The target was a transcriptional regulator of the HxlR family from Actinomycetes.

Target sequence: MARPGMADNACGIARGLDLLGERWTGLVLRDVLRGVERFTDLQRELGAPPDVLSDRLSKLVAAGVLVQVLYQEQGQRPRPKYVATASGHRLGVVLAALNDWADEFRPLPSGDPSSSRFVDQPTGQLVHVALVANDGRIVDDAQVELEVAG

Starting minibinder sequence: GSMTHEELYRLYLRQKRRGERLIRMFERGEDVDEDEIEETLQAVGRLLAQVQKDIPEDPELKVLFIILFNKLAALDFKLEELRKNVRERKRRQ

The predicted pose of the binder on its target:
Amino acid sequence: MARPGMADNACGIARGLDLLGERWTGLVLRDVLRGVERFTDLQRELGAPPDVLSDRLSKLVAAGVLVQVLYQEQGQRPRPKYVATASGHRLGVVLAALNDWADEFRPLPSGDPSSSRFVDQPTGQLVHVALVANDGRIVDDAQVELEVAG
Amino acid sequence: GSMTHEELYRLYLRQKRRGERLIRMFERGEDVDEDEIEETLQAVGRLLAQVQKDIPEDPELKVLFIILFNKLAALDFKLEELRKNVRERKRRQ
């Protein structure tokens, strides 16, 4: 087994990476979250080998991040599409944080911002990720410390 | 009747091996029989329908059927691409 033990790790980061740490997984989730639902459309958008795409979608369904919905156009065989669950939508914040970090520290040579944008639907405003303390204060990232419990 | 996951998986493997051989022939520049591609596509289509029909309610077993369905969808995609590419090569000849 290539990655034994991560799914049962006491560390939540390790458990999250057990699901999200493979190539393509985050991009599959990104595209499903923006409404690209059909296997054939996902393959066209991503260009991932079909067997790799199938594997990533299967793992996301097994983890409860996506649900498979079958559709069948008249005269055609049944085909799969994928819709994010509530837990899948919550991973949108993880993608937004990754996107924000990449724009700052891995910028395109052109200087163009990421093609992926996160917006607040009611207002249309662009949003970014921040850490918020229990008292509601937005925390200075430079002063955040990672501690290991126990 | 209904079929077990093991029975459906064996049928999938048969079509996977068949499809992969046809793809390798095409990649080597060999002539590929369009009738054999179409026969394989039809078999995959029947398996897609059978897996959909036989998906059980038990959540753990249901996941196995979903995984198999996804494997069939990938094979179906590759065979449809093969058929398109074979037809395109013949038009250019």
């Amino acid at each position: 087994m290539a990655r034994p033990g991560m799914a049962d790790n006491a560390c939540g980061i390790a458990r999250g990476l057990d699901l999200l740490g493979e190539r393509w997984t985050g991009l599959v989730l990104r595209d499903v979250l923006r409404g690209v639902e059909r296997f054939t459309d996902l393959q066209r958008e991503l260009g991932a080998p079909p067997d790799v795409l199938s594997d990533r979608l299967s793992k996301l369904v097994a983890a409860g991040v996506l649900v498979q919905v079958l559709y069948q156009e008249q005269g055609q065989r049944p085909r799969p599409k994928y819709v994010a669950t509530a837990s899948g939508h919550r991973l949108g914040v993880v993608l937004a944080a990754l996107n924000d970090w990449a724009d700052e520290f891995r910028p395109l040579p052109s200087g163009d911002p990421s093609s992926s944008r996160f917006v607040d639907q009611p207002t249309g405003q662009l949003v970014h990720v921040a850490l918020v303390a229990n008292d509601g204060r937005i925390v200075d990232d430079a002063q955040v410390e990672l501690e290991v419990a126990g | 009747g209904s079929m077990t996951h093991e029975e459906l998986y064996r049928l999938y493997l048969r079509q996977k091996r068949r499809g992969e051989r046809l793809i390798r022939m095409f990649e080597r520049g060999e002539d590929v029989d369009e009738d054999e591609i179409e026969e394989t596509l039809q078999a995959v289509g029947r398996l897609l329908a059978q897996v959909q029909k036989d998906i059980p309610e038990d959540p753990e077993l249901k996941v196995l059927f979903i995984i198999l369905f996804n494997k069939l969808a990938a094979l179906d995609f590759k065979l449809e691409e093969l058929r398109k590419n074979v037809r395109e090569r013949k038009r250019r000849q």

All structures were modeled, and every statement about binding is a prediction drawn from the modeled interface rather than a measurement.

## Variant 1: Phe69Met

Phe69, in helix 3 of the binder, lay against target Leu70, Pro78, Arg79 and Pro80. The edit Phe69Met was strongly favored by the calculation, and this variant became the parent sequence. Methionine touched target Gln68 and Leu70. Elsewhere, binder Asn70 gained packing against target Ser54 and Ser58, while binder Leu48 lost contact with target Arg77 and Pro78. The gain may have reflected this wider resettling, since the methionine's own contacts did not explain it.

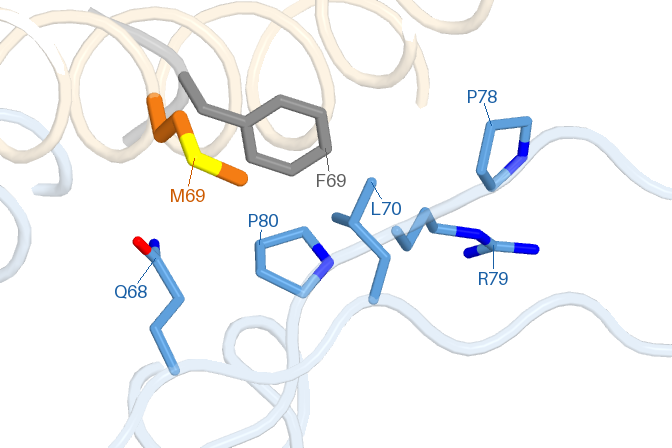
Phe69Met with target Gln68, Leu70, Pro78, Arg79 and Pro80, showing the old side chain in gray, the new one in orange and target residues in blue. These views use one predicted model apiece and draw its polar contacts as dashes; a bond that most other predictions lack is treated as absent in the text.

## Variant 2: Ile67Ala, Lys71Arg and Phe77Gln

In helix 3, Ile67 grazed target Ser58, Lys71 made a backbone hydrogen bond to target Ser54, and Phe77 rested on target Phe39, Thr40, Gln43 and Pro50. Together, Ile67Ala, Lys71Arg and Phe77Gln were expected to reduce affinity greatly and were discarded. Contacts at binder positions 67 and 71 were unchanged, whereas Gln77 lost target Thr40 and hydrogen-bonded to target Gln43. Removing an aromatic ring from a partly nonpolar patch was a plausible cause, although that edit was not isolated.

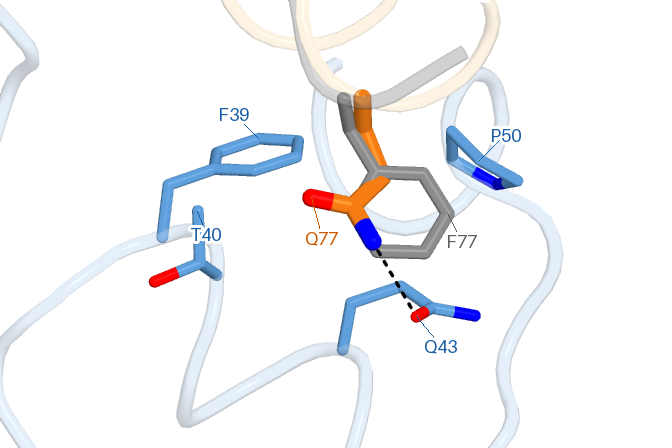
Phe77Gln with target Phe39, Thr40, Gln43 and Pro50.

## Variant 3: Ala49Phe, Ala74Tyr and Glu80Asn

Ala49Phe replaced a helix 2 residue in faint contact with target Leu70 and Pro78. In helix 3, Ala74Tyr enlarged a residue lying against target Pro50, and Glu80Asn removed an acid paired with target Arg77. The calculation strongly disfavored the combination, and the parent sequence was retained. No reliable binding arrangement emerged, so crowding by the new rings and loss of the charge both remained possible explanations.

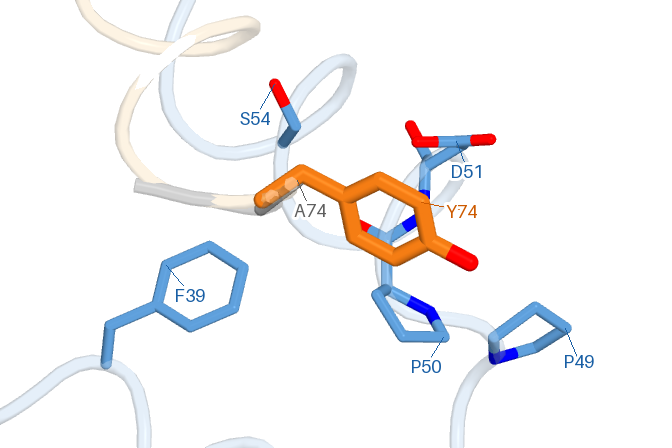
Ala74Tyr, superimposed on the parent pose, with target Phe39, Pro49, Pro50, Asp51 and Ser54.

## Variant 4: Phe77His

Phe77His changed only the binder ring that covered target Phe39, Thr40, Gln43 and Pro50. It was expected to reduce affinity and was not kept. Histidine touched the same residues and added hydrogen bonds to target Thr40 and Gln43. This helical patch therefore appeared to prefer a hydrophobic ring, perhaps because the new bonds did not repay the cost of stripping water from histidine.

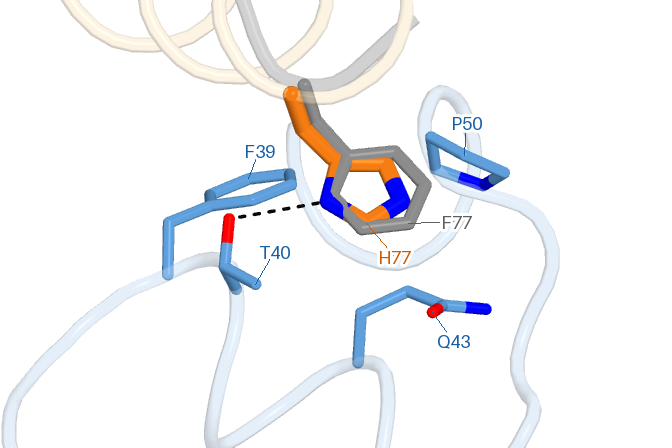
Phe77His beside target Phe39, Thr40, Gln43 and Pro50.

## Variant 5: Ala49Val, Met69Phe and Glu80Asp

Ala49Val enlarged the binder residue that brushed target Leu70 and Pro78. Met69Phe restored the original ring where methionine had touched target Gln68 and Leu70, and Glu80Asp shortened the acid paired with target Arg77. Favored by the calculation, this variant became the parent sequence.

Val49 packed against target Leu70 and Pro78, Phe69 reached target Gln68, Leu70 and Pro80, and Asp80 formed salt bridges with both target Arg77 and Arg79. Binder Gln52 also gained hydrogen bonds to target Gln68. Fuller nonpolar packing and better charge pairing may both have contributed, but no single edit could be credited.

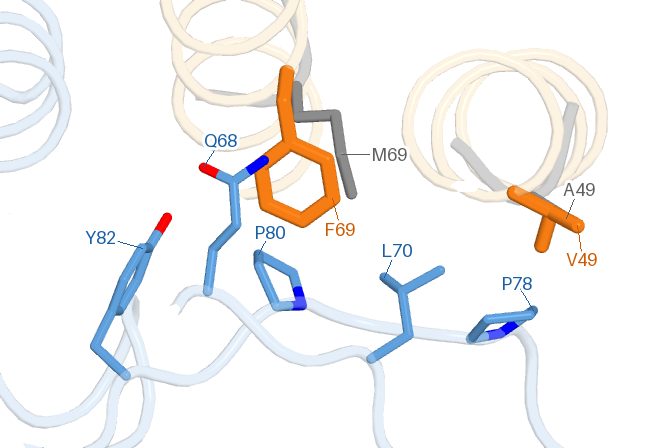
Met69Phe and Ala49Val with target Gln68, Leu70, Pro78, Pro80 and Tyr82.

## Variant 6: Val49Ile

Val49Ile added a carbon to the helix 2 side chain resting on target Leu70 and Pro78. Predicted affinity was essentially unchanged, so valine stayed. Isoleucine had the same partners, suggesting that this nonpolar surface accepted either branched residue without rewarding the extra bulk.

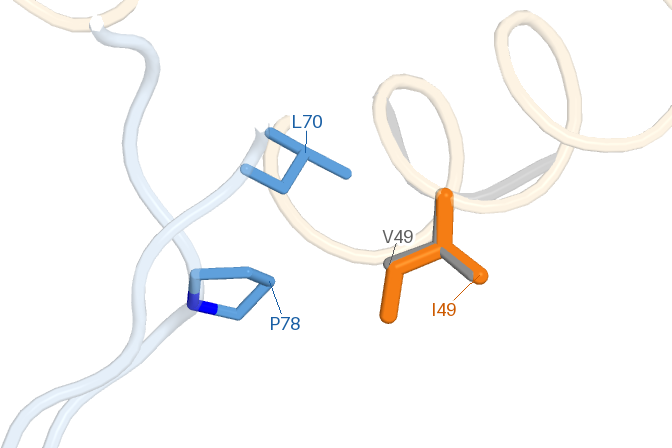
Val49Ile with target Leu70 and Pro78.

## Variant 7: Leu48Phe, Gln52Leu and Phe69His

In helix 2, Leu48 touched target Leu70, and Gln52 hydrogen-bonded to the backbone and side chain of target Gln68. Binder Phe69 lay on target Gln68, Leu70 and Pro80. The combination of Leu48Phe, Gln52Leu and Phe69His was disfavored by the calculation and set aside. Phe48 extended to target Arg79 and Pro80, but Leu52 lost the hydrogen bonds, His69 retained only target Gln68, and binder Val49 left target Leu70. These losses presumably outweighed the added packing.

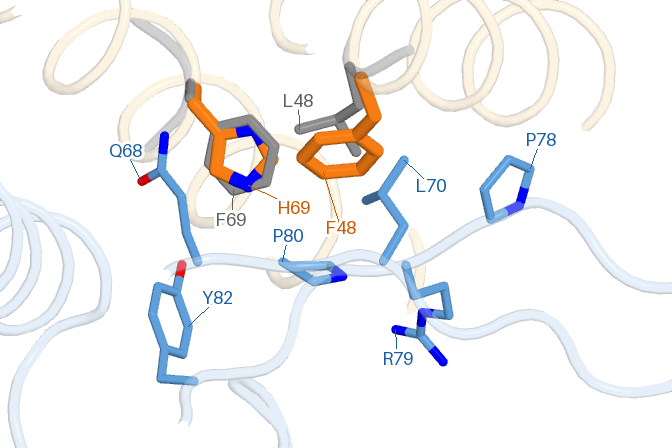
Phe69His and Leu48Phe with target Gln68, Leu70, Pro78, Arg79, Pro80 and Tyr82.

## Variant 8: Leu41Ile, Phe69Val and Asn70Asp

Leu41Ile altered a helix 2 contact with target Arg77, and Phe69Val removed the ring facing target Gln68, Leu70 and Pro80. Asn70Asp put a charge on the helix 3 residue that hydrogen-bonded to target Ser54, Ser58, Gln68 and Tyr82. A large reduction in affinity was expected, and none of the edits was carried forward. Ile41 kept its contact and Asp70 its hydrogen-bond partners, but binder positions 48, 49 and 69 all lost target Leu70. Either that lost packing or partial burial of a carboxylate could have been responsible.

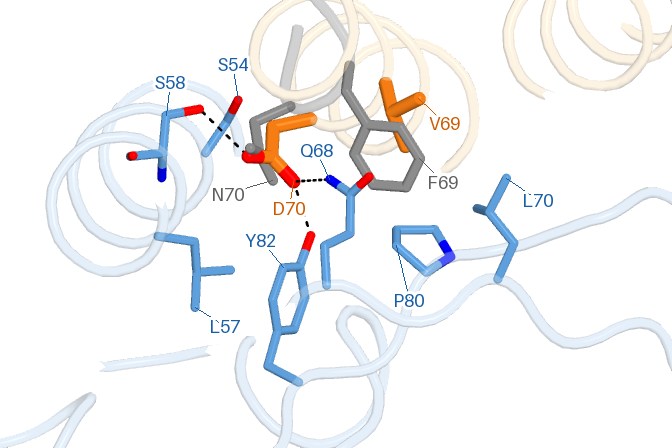
Asn70Asp and Phe69Val with target Ser54, Leu57, Ser58, Gln68, Leu70, Pro80 and Tyr82.

## Variant 9: Asp80His

Binder Asp80 formed salt bridges with target Arg77 and Arg79. The edit Asp80His was strongly disfavored by the calculation, leaving the parent sequence in place. The complex could not be modeled with confidence. Histidine, bulkier and mostly neutral, was probably a poor substitute for an acid beside these arginines.

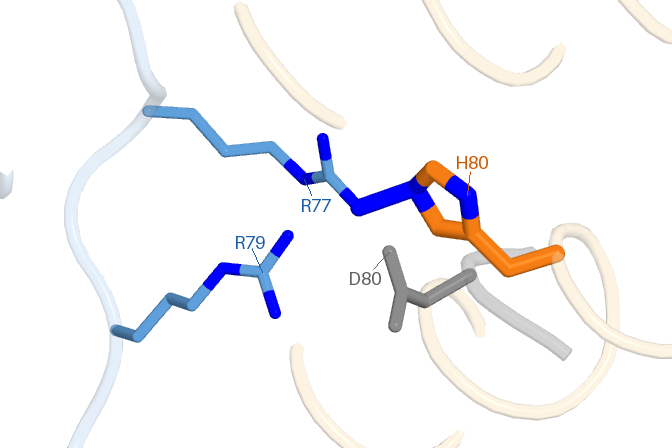
Asp80His with target Arg77 and Arg79.

## Variant 10: Asn70Arg

Asn70Arg replaced the binder's compact amide among target Ser54, Ser58, Gln68 and Tyr82. Affinity was expected to fall sharply, and asparagine was retained. The binder's placement was too uncertain for contacts to be assigned, but a long, charged side chain seemed unlikely to fit this close hydrogen-bond network.

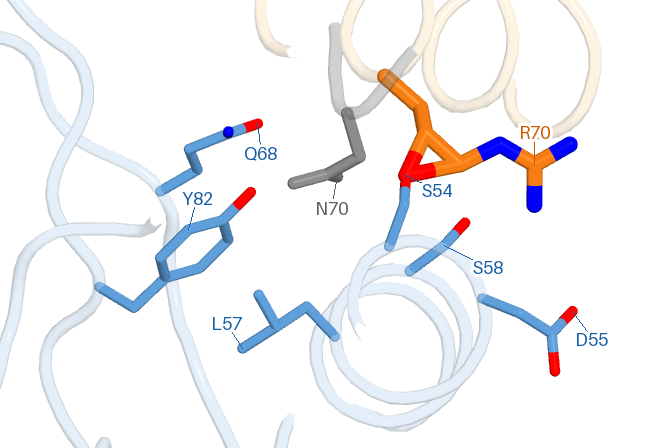
Asn70Arg with target Ser54, Asp55, Leu57, Ser58, Gln68 and Tyr82.

## Variant 11: Lys78Ala

Lys78, in helix 3, leaned on target Pro50 and formed a salt bridge with target Asp51. The calculation neither favored nor disfavored Lys78Ala, and the parent sequence stood. Alanine made no persistent contact with the target. The salt bridge thus appeared to contribute little, as is common for ion pairs exposed to water.

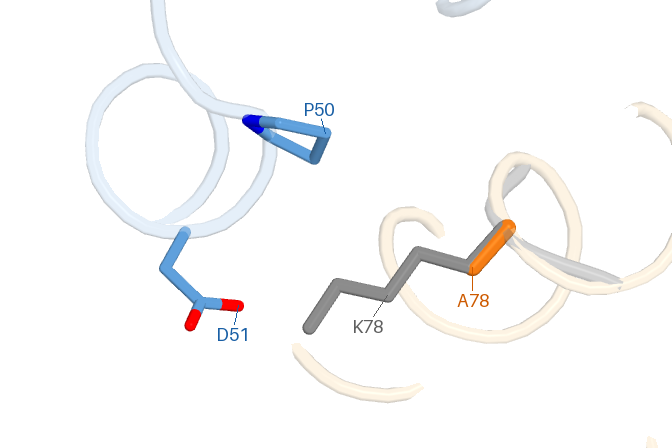
Lys78Ala with target Pro50 and Asp51.

## Variant 12: Ile66Tyr, Phe77Ser and Lys78Arg

Along helix 3, Ile66 contacted target Ser58, Val61 and Ala62, Phe77 covered the patch around target Phe39, and Lys78 met target Pro50 and Asp51. Introducing Ile66Tyr, Phe77Ser and Lys78Arg was expected to reduce affinity greatly, and the variant was dropped. Tyr66 kept the isoleucine's partners and added target Gln68, but Ser77 touched only target Thr40, which Arg78 scarcely reached. Because the lysine had seemed dispensable, loss of the phenyl ring was the likelier cause, although a penalty from tyrosine could not be excluded.

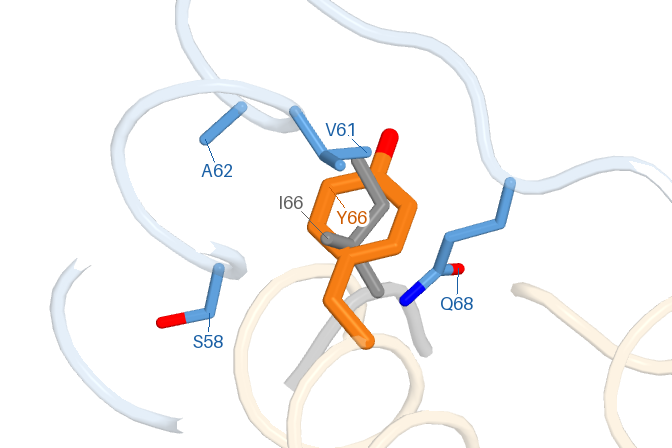
Ile66Tyr with target Ser58, Val61, Ala62 and Gln68.

## Variant 13: Asp76Pro

Asp76Pro replaced a helix 3 acid that paired with target Arg77 and Arg79. The calculation disfavored it heavily, and it was not adopted. No dependable model of the complex was obtained. Proline removed the charge and tends to distort helices, and this variant could not separate the two effects.

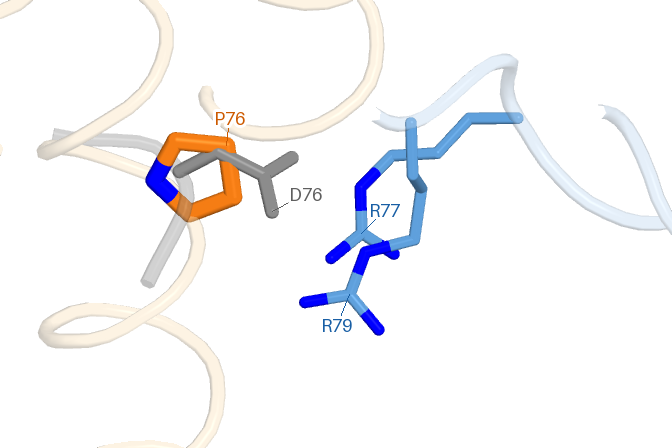
Asp76Pro, superimposed on the parent pose, with target Arg77 and Arg79.

## Variant 14: Asp76Asn

Asp76Asn exchanged the same partner of target Arg77 and Arg79 for a neutral amide of similar shape. The expected reduction in affinity was large, so aspartate remained. Again the binder could not be placed reliably. Since asparagine preserved size and lacked proline's backbone constraint, the result pointed to the negative charge as the important feature.

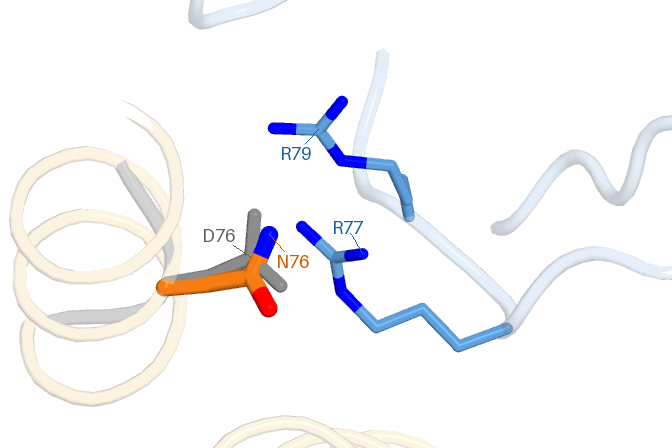
Asp76Asn, laid onto the parent pose, with target Arg77 and Arg79.

## Variant 15: Lys78Tyr

Lys78Tyr put an aromatic side chain where the binder's lysine had contacted target Pro50 and Asp51. Little change in affinity was expected, and lysine was kept. Tyrosine lay against both residues and hydrogen-bonded to the aspartate. Taken with the alanine result, this suggested a tolerant position whose contacts mattered little.

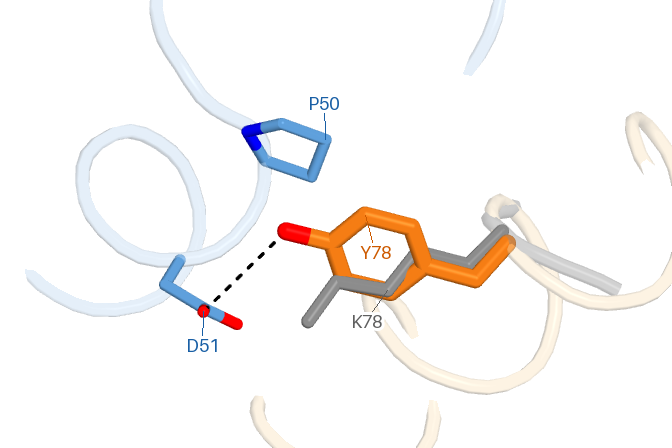
Lys78Tyr with target Pro50 and Asp51.

## The resulting design and the target's preferences

The best design overall was variant 5: GSMTHEELYRLYLRQKRRGERLIRMFERGEDVDEDEIEETLQAVGRLLVQVQKDIPEDPELKVLFIILFNKLAALDFKLDELRKNVRERKRRQ

It was strongly favored by the calculation over the starting design, and its interface was predicted with confidence. Because position 69 had reverted to phenylalanine, it differed from the start only by Ala49Val and Glu80Asp. That pair accounted for the net gain, although neither edit was examined alone.

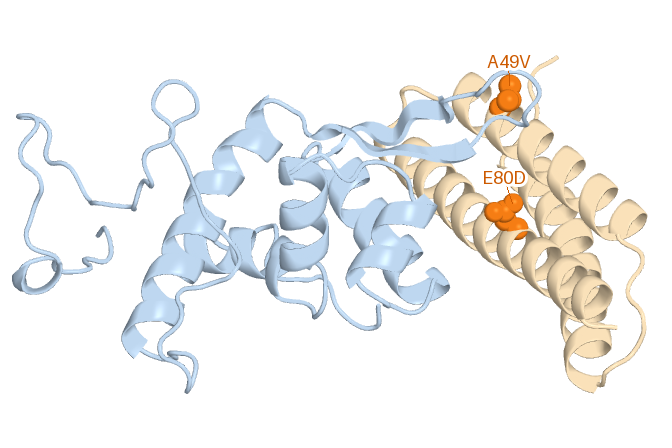
The final complex, with the target in pale blue, the binder in pale orange and the side chains changed by Ala49Val and Glu80Asp as orange spheres.

The predictions favored an interface carried mainly by binder helix 3. Its key features were acids at positions 76 and 80 facing target Arg77 and Arg79, a hydrophobic ring at 77 over target Phe39 and Pro50, and a compact amide at 70 among target Ser54, Ser58, Gln68 and Tyr82. The favored designs also covered target Leu70 with methionine or phenylalanine at binder position 69. In the best, helix 2 added valine at 49, where isoleucine served about equally, and a glutamine at 52 that hydrogen-bonded to target Gln68. Binder position 78 accepted lysine, alanine or tyrosine.

The predictions argued against neutralizing either binder acid, placing arginine at 70 or making 77 polar, even when new hydrogen bonds resulted. Combined edits suggested, less firmly, avoiding large rings at binder positions 49 and 74 and changes that uncovered target Leu70.